Scientist: The site on this ribosomal subunit interface protein from Bacteroidota combines an exposed strand edge with a helix bearing both greasy and charged side chains. How does a minibinder cover the nonpolar surface while giving the polar groups partners?

The target is: MPETKFHIELSIKTTHDFECYGKFMLGCIRKFANSLFQKMKGNKKVDDQTILKLEFVETRNDLPVNVQVISCSLEQLAENCRTVTKEIFKFYNLEKS

The starting binder is: SDEEIERRYKEFKYQLVADLATGESSNPYVEFKKNPEQEDIIEELAEKLLEEGPEGHIELLKQ

Structure prediction before any mutation:
């Protein structure tokens, strides 16, 4: 039985490569993961000027099967991280207390 | 109570920001890199995550 999981990756461009500096583990509930990603702010156009990006990754048995990418300003990334932190807390810490 | 929920959220948030700043993983919901090349940007992100608006934490949870 395949284990489907979702996470968000945060990456910063170094020389000409992106370096992943963080992941948010969203769990296995697609409705939660999709609704959270829909709240992320950014631009779906990623080009040579992109410095900060956020990737929404679906995995099955730890292998990526779908990836959606947005580029972010630092302010947008901060807002996105605040949203992710809040929603993870609400979904996993409030409802299970 | 709203006060208890706000306290729990603040603790959760501060722990997550601490993990971001240090590259540790004391929270099962996050995984951060130690010694990233772009330390200045990550430090600024951590500072922005600690900032709250005038509404406080409970207002954020209502959204």
């Amino acid at each position: 039985m395949p284990e489907t999981k979702f996470h968000i990756e945060l990456s910063i461009k170094t020389t000409h490569d992106f370096e992943c500096y963080g992941k948010f583990m969203l769990g296995c509930i697609r409705k939660f993961a999709n609704s959270l990603f829909q709240k992320m702010k950014g631009n779906k156009k990623v080009d040579d000027q992109t410095i900060l990006k956020l990737e929404f990754v679906e995995t099955r048995n730890d292998l990526p099967v779908n990836v959606q990418v947005i580029s972010c300003s630092l302010e947008q990334l901060a807002e996105n991280c605040r949203t992710v932190t809040k929603e993870i807390f609400k979904f996993y810490n409030l409802e299970k207390s | 109570s709203d006060e208890e929920i706000e306290r729990r959220y603040k603790e959760f948030k501060y722990q997550l920001v601490a993990d971001l700043a240090t590259g540790e993983s004391s929270n099962p919901y996050v995984e951060f890199k130690k010694n990233p090349e772009q330390e200045d940007i990550i430090e600024e992100l951590a500072e922005k995550l600690l900032e709250e608006g005038p509404e406080g934490h409970i207002e954020l949870l209502k959204q």

Colleague: The structures and binding effects here are all model predictions, not experimental findings. The binder starts with its short strand hydrogen-bonded along the target's strand edge, from Y21 to M25. Its two helices lie against the target helix that carries L74, A78, T85 and F89.

Scientist: What does F32→L + I42→W + K48→I do, in the binder's strand and second helix?

Colleague: Predicted binding is greatly reduced. Originally, binder F32 rests on target G22 and F24, I42 meets target I12 and Y21, and K48 forms a salt bridge with target E75. The candidate has no reliable pose, so I can't separate the altered packing from the lost charge.

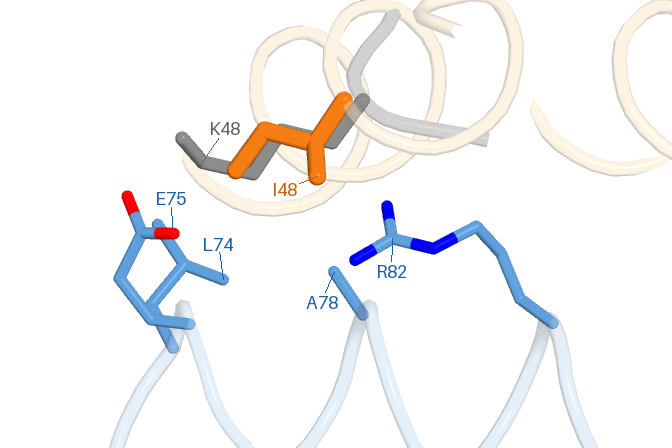
K48→I is shown near target L74, E75, A78 and R82, with the old side chain gray, the new one orange and target residues blue. Throughout, dashed lines are the polar contacts of just the one model drawn; the description keeps to bonds found in a majority of the models.

Scientist: And E44→I alone, in the second helix?

Colleague: It comes out behind the starting design in the prediction. Either side chain touches target L74, so the extra hydrophobicity finds no new partner. Elsewhere, binder K33 and L49 stop packing against target E19 and A78, respectively, which may contribute.

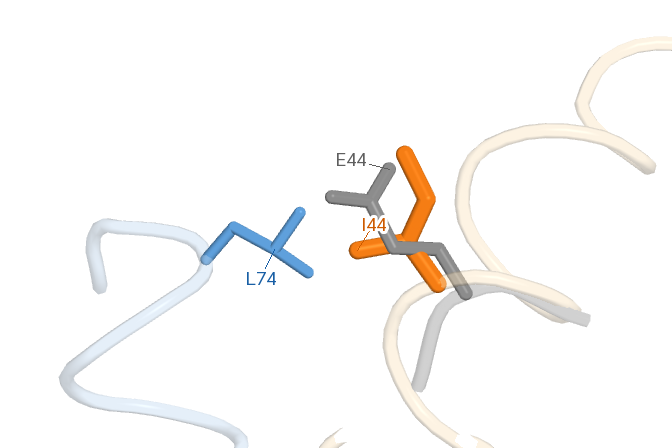
E44→I is shown beside target L74.

Scientist: What about its neighbor, L45→Y?

Colleague: That is computed to be strongly unfavorable. The leucine nestles among target Y21, L77 and A78. A larger ring with a polar tip may fit poorly there, though the candidate can't be placed with enough certainty to tell.

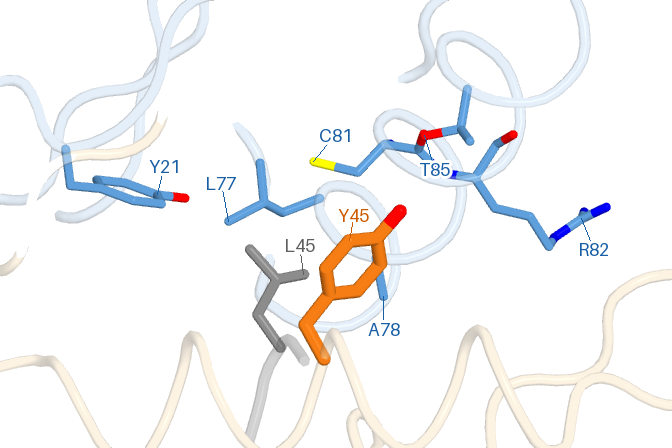
L45→Y is shown with target Y21, L77, A78, C81, R82 and T85.

Scientist: How does F12→Y + E37→D fare, in the first helix and the loop after the strand?

Colleague: It is expected to be a weaker binder. Tyrosine keeps phenylalanine's contacts with target T85 and F89 but loses I88. The shorter aspartate gives up glutamate's contacts with target T14 and E19, and binder K33 loses its salt bridge to E19. Either change could be responsible.

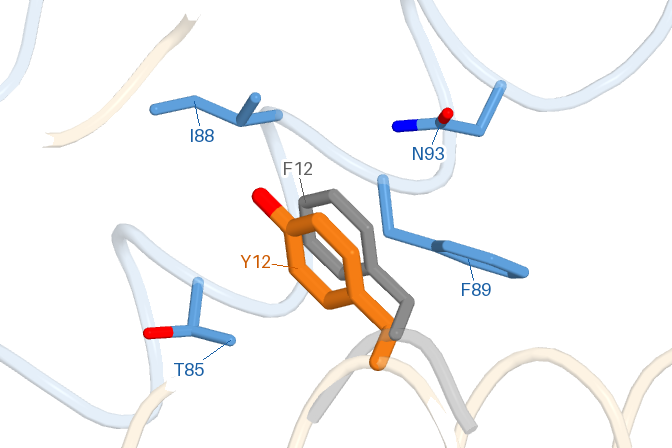
F12→Y is shown with target T85, I88, F89 and N93.

Scientist: Take Q38→E + L45→V, in that loop and the second helix.

Colleague: This candidate falls far behind in the prediction, with no dependable pose. Binder Q38 normally touches target I12 and hydrogen-bonds to the backbone of target K13. Glutamate lacks the amide's donor, and valine has less reach than leucine, so both are plausible causes.

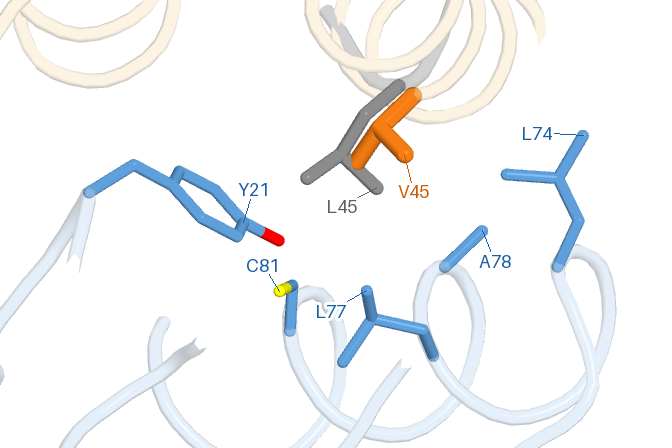
L45→V is shown with target Y21, L74, L77, A78 and C81.

Scientist: What happens with Y29→F + E31→I + E37→D, in and around the strand?

Colleague: Predicted binding is reduced. Binder positions 29 and 31 keep their packing and their backbone hydrogen bonds to target M25 and K23. D37 again loses its hold, and the bridge from binder K33 to target E19 again disappears. That casts suspicion on the aspartate without isolating it.

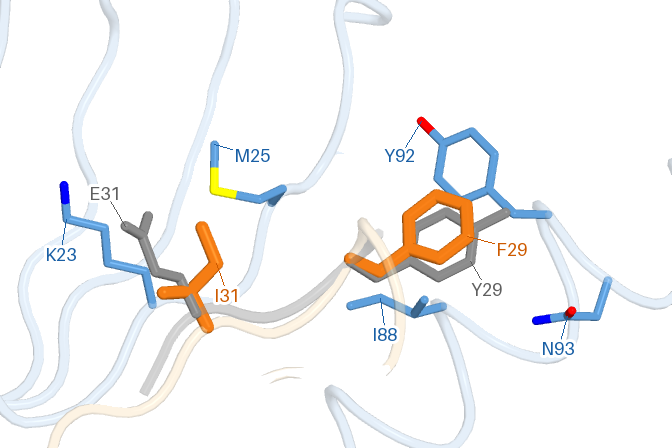
Y29→F + E31→I is shown with target K23, M25, I88, Y92 and N93.

Scientist: And F32→Q + Q38→T + L49→E, spanning strand, loop and second helix?

Colleague: A much weaker binder is expected, and no trustworthy pose emerges. Binder F32 covers target G22 and F24, while L49 covers target A78 and C81. Polar replacements would probably be costly to bury there, and threonine may not reach the backbone that glutamine bonds to.

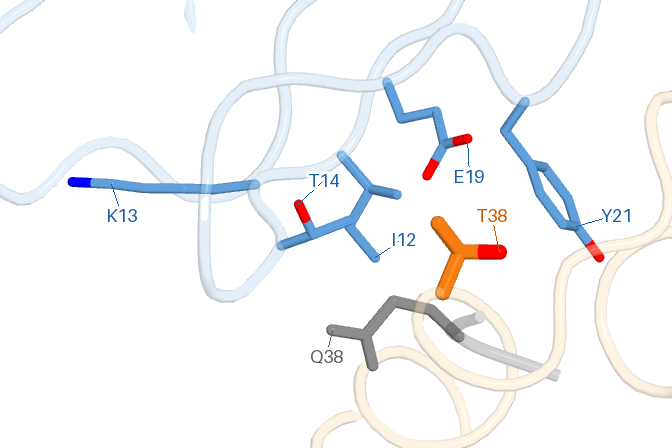
Q38→T is shown with target I12, K13, T14, E19 and Y21.

Scientist: What of R8→Y + E37→H, in the first helix and the loop?

Colleague: The pair is computed to be highly unfavorable, so the starting design remains the running best. Binder R8 lies against target F89 and hydrogen-bonds to the N93 backbone, while E37 touches target T14. Rings may substitute poorly for these flexible chains, but the pose is too uncertain to say.

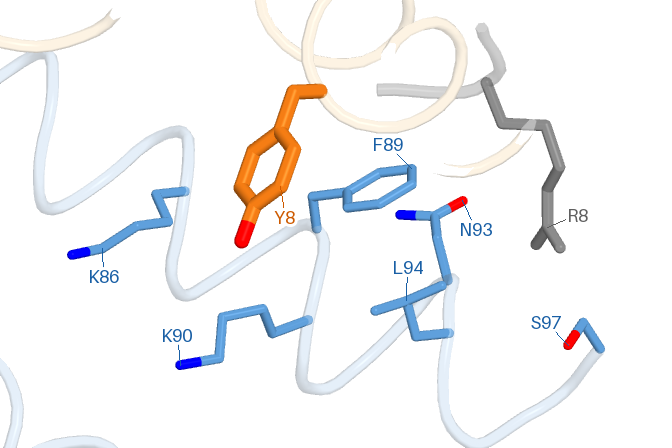
R8→Y is laid onto the earlier design's pose, near target K86, F89, K90, N93, L94 and S97.

Scientist: How about K13→Y in the binder's first helix?

Colleague: Predicted binding is greatly improved, making this the running best. Lysine touches only target T85, whereas tyrosine also reaches R82. A neutral ring plausibly suits that arginine better than another positive charge does. Target R82 also trades a hydrogen bond with the backbone of binder K48 for one with G53, and binder H57 settles against target R82 and K86.

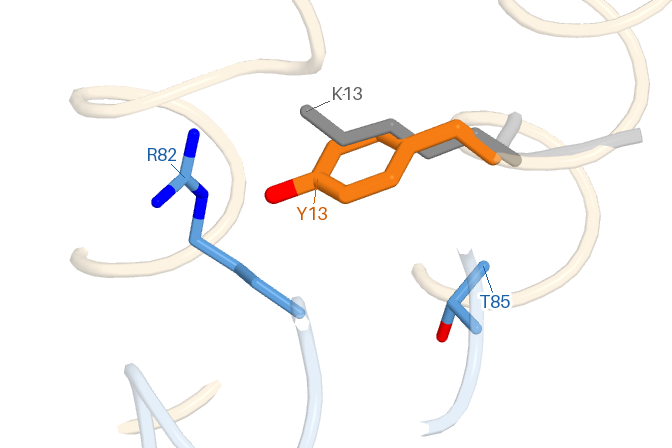
K13→Y is shown with target R82 and T85.

Scientist: With Y13 carried forward, what does Y29→I + V30→Q + G53→Q do in the strand and loops?

Colleague: It comes out far behind in the prediction. Isoleucine keeps the backbone pairing but loses tyrosine's contact with target Y92. Q30 only grazes target F24, where valine packs, and Q53 loses glycine's backbone bond to target R82. Any of these losses could matter.

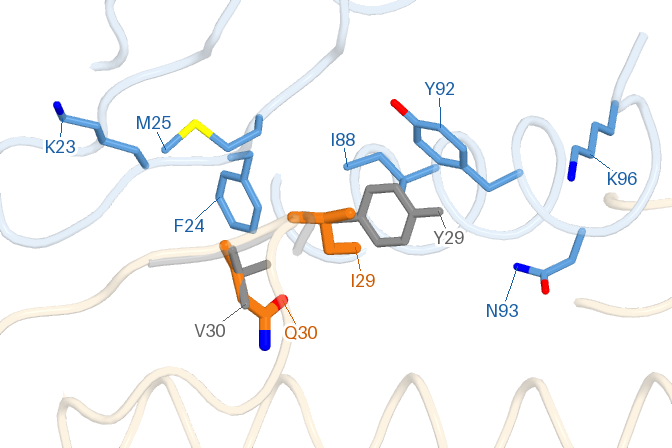
Y29→I + V30→Q is shown with target K23, F24, M25, I88, Y92, N93 and K96.

Scientist: And L45→Y on this running best?

Colleague: Predicted binding is sharply reduced here too. Tyrosine retains leucine's contacts with target L74, L77 and A78 and adds Y21 and C81, but binder L16 and F32 both come away from target F24. The bulky ring may gain its own contacts by prying neighboring ones apart.

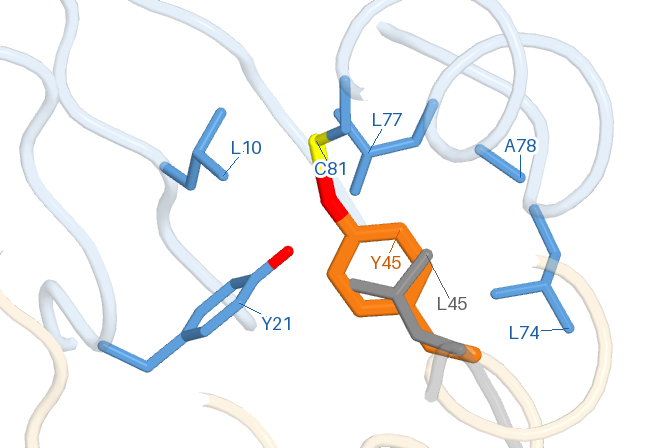
L45→Y is shown with target L10, Y21, L74, L77, A78 and C81.

Scientist: What about L16→Q + L49→Y, one in each helix?

Colleague: That is computed to be unfavorable. Glutamine keeps leucine's contact with target T85 but loses F24. Y49 gains hydrogen bonds to target T85 and R82 while leaving A78, and binder G53 loses its bond to R82. The new polar contacts apparently don't repay what is lost.

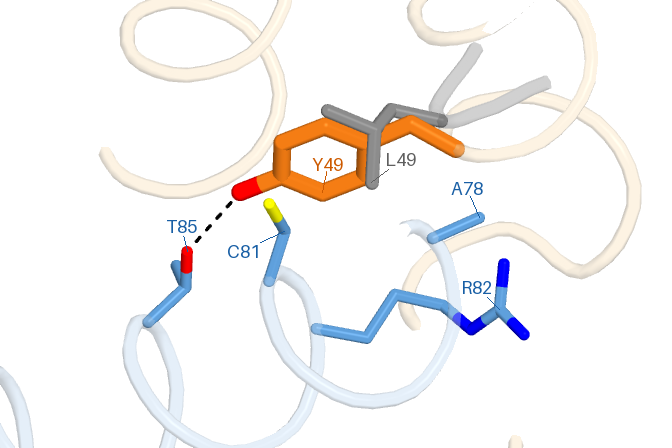
L49→Y is shown with target A78, C81, R82 and T85.

Scientist: Suppose the changes are Q38→N + E44→I + L61→W, reaching into the binder's tail.

Colleague: Predicted binding is essentially unchanged, so the running best stands. N38 loses the bond to the target's K13 backbone, I44 still touches target L74, and W61 keeps target F89 but loses K90 and L94. New packing by binder I5 and F12 may compensate.

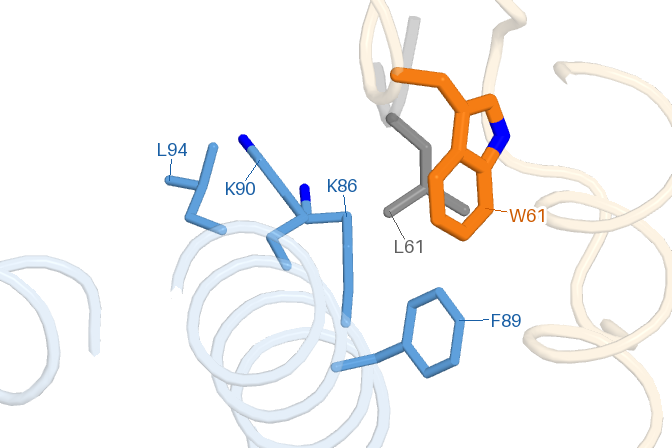
L61→W is shown with target K86, F89, K90 and L94.

Scientist: How does Y9→F + L16→M + E52→L do, across both helices?

Colleague: It comes out ahead in the prediction and becomes the running best. F9 keeps target T85, K86 and F89, and M16 keeps target F24 and T85. Where E52 touches only target R82, leucine also covers A78 and E79, and binder E55 gains a salt bridge to R82. That wider coverage may help, but no single change can take the credit.

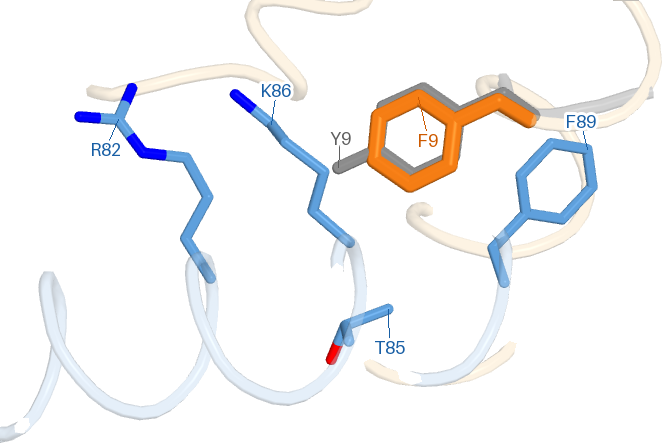
Y9→F is shown with target R82, T85, K86 and F89.

Scientist: Keeping those three, what does L60→E do in the tail?

Colleague: A weaker binder is expected. Leucine only brushes target K90, while glutamate forms a salt bridge with target K86 but sits near the negative E87. Binder K33 also loses target E19, and I42 loses target I12. Repulsion and those distant losses may outweigh the new bridge.

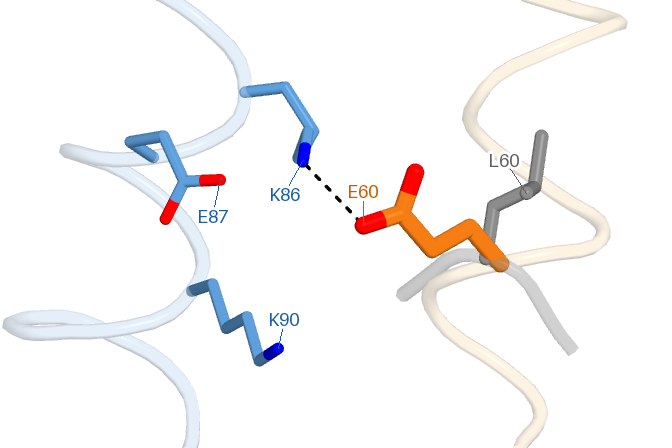
L60→E is shown with target K86, E87 and K90.

Scientist: And G56→V + L60→E, both in the tail?

Colleague: Predicted binding is improved, and both changes are kept. E60 bridges to target K86, now without the close approach to E87. Since L60→E alone falls behind, valine makes the difference in this pairing. Its contacts hardly explain why: glycine has no steady partner, and valine just skims target R82 and K86. Perhaps it restricts the loop and positions the glutamate.

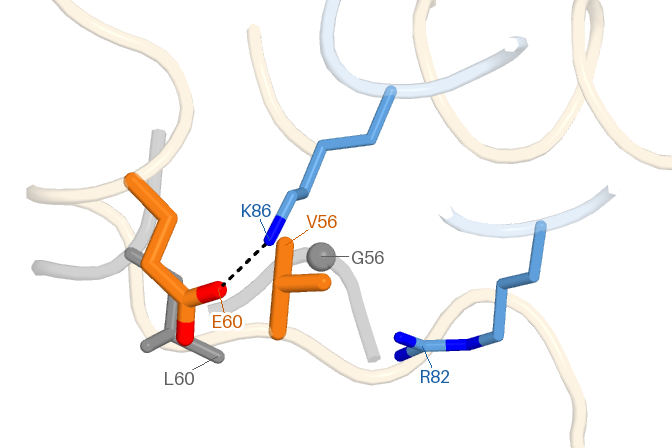
G56→V + L60→E is shown with target R82 and K86.

Scientist: Which design is best overall?

Colleague: The one carrying Y9→F + K13→Y + L16→M + E52→L + G56→V + L60→E, which is expected to be a much stronger binder than the start.

Its sequence is: SDEEIERRFKEFYYQMVADLATGESSNPYVEFKKNPEQEDIIEELAEKLLELGPEVHIEELKQ

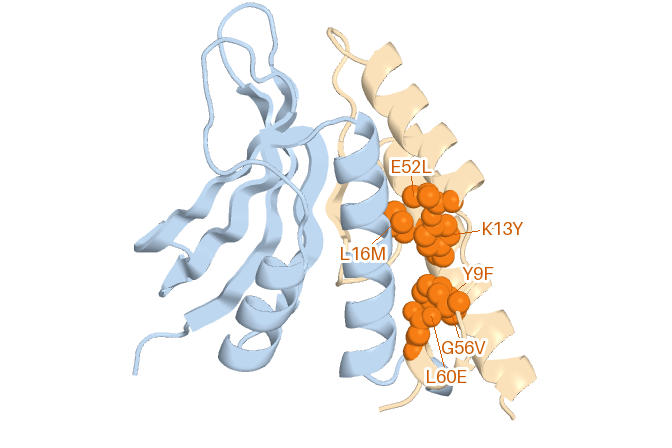
The final complex shows the target in pale blue and the binder in pale orange, with side chains that differ from the start as orange spheres.

Scientist: So what does this target want from a binder?

Colleague: The predictions favor nonpolar coverage of the target helix alongside backbone pairing with its strand edge. The clearest single gain is tyrosine at binder position 13, against target R82 and T85. Around it, the best design has phenylalanines at 9 and 12 on target F89, an aromatic at 29 on target Y92, and nonpolar side chains at 16, 30 and 32 on target F24. Leucines at binder 45, 49 and 52 surround target A78. At the edges, binder Q38 bonds to the target backbone and K48 pairs with target E75, while E60 pairs with target K86 and is favored only alongside V56.

The predictions argue against tyrosine at binder 45, and against isoleucine at 44 or glutamate at 60 as lone changes. With less certainty, because these come in combinations, they also favor avoiding aspartate at 37 and polar replacements at 16, 30, 32 and 49.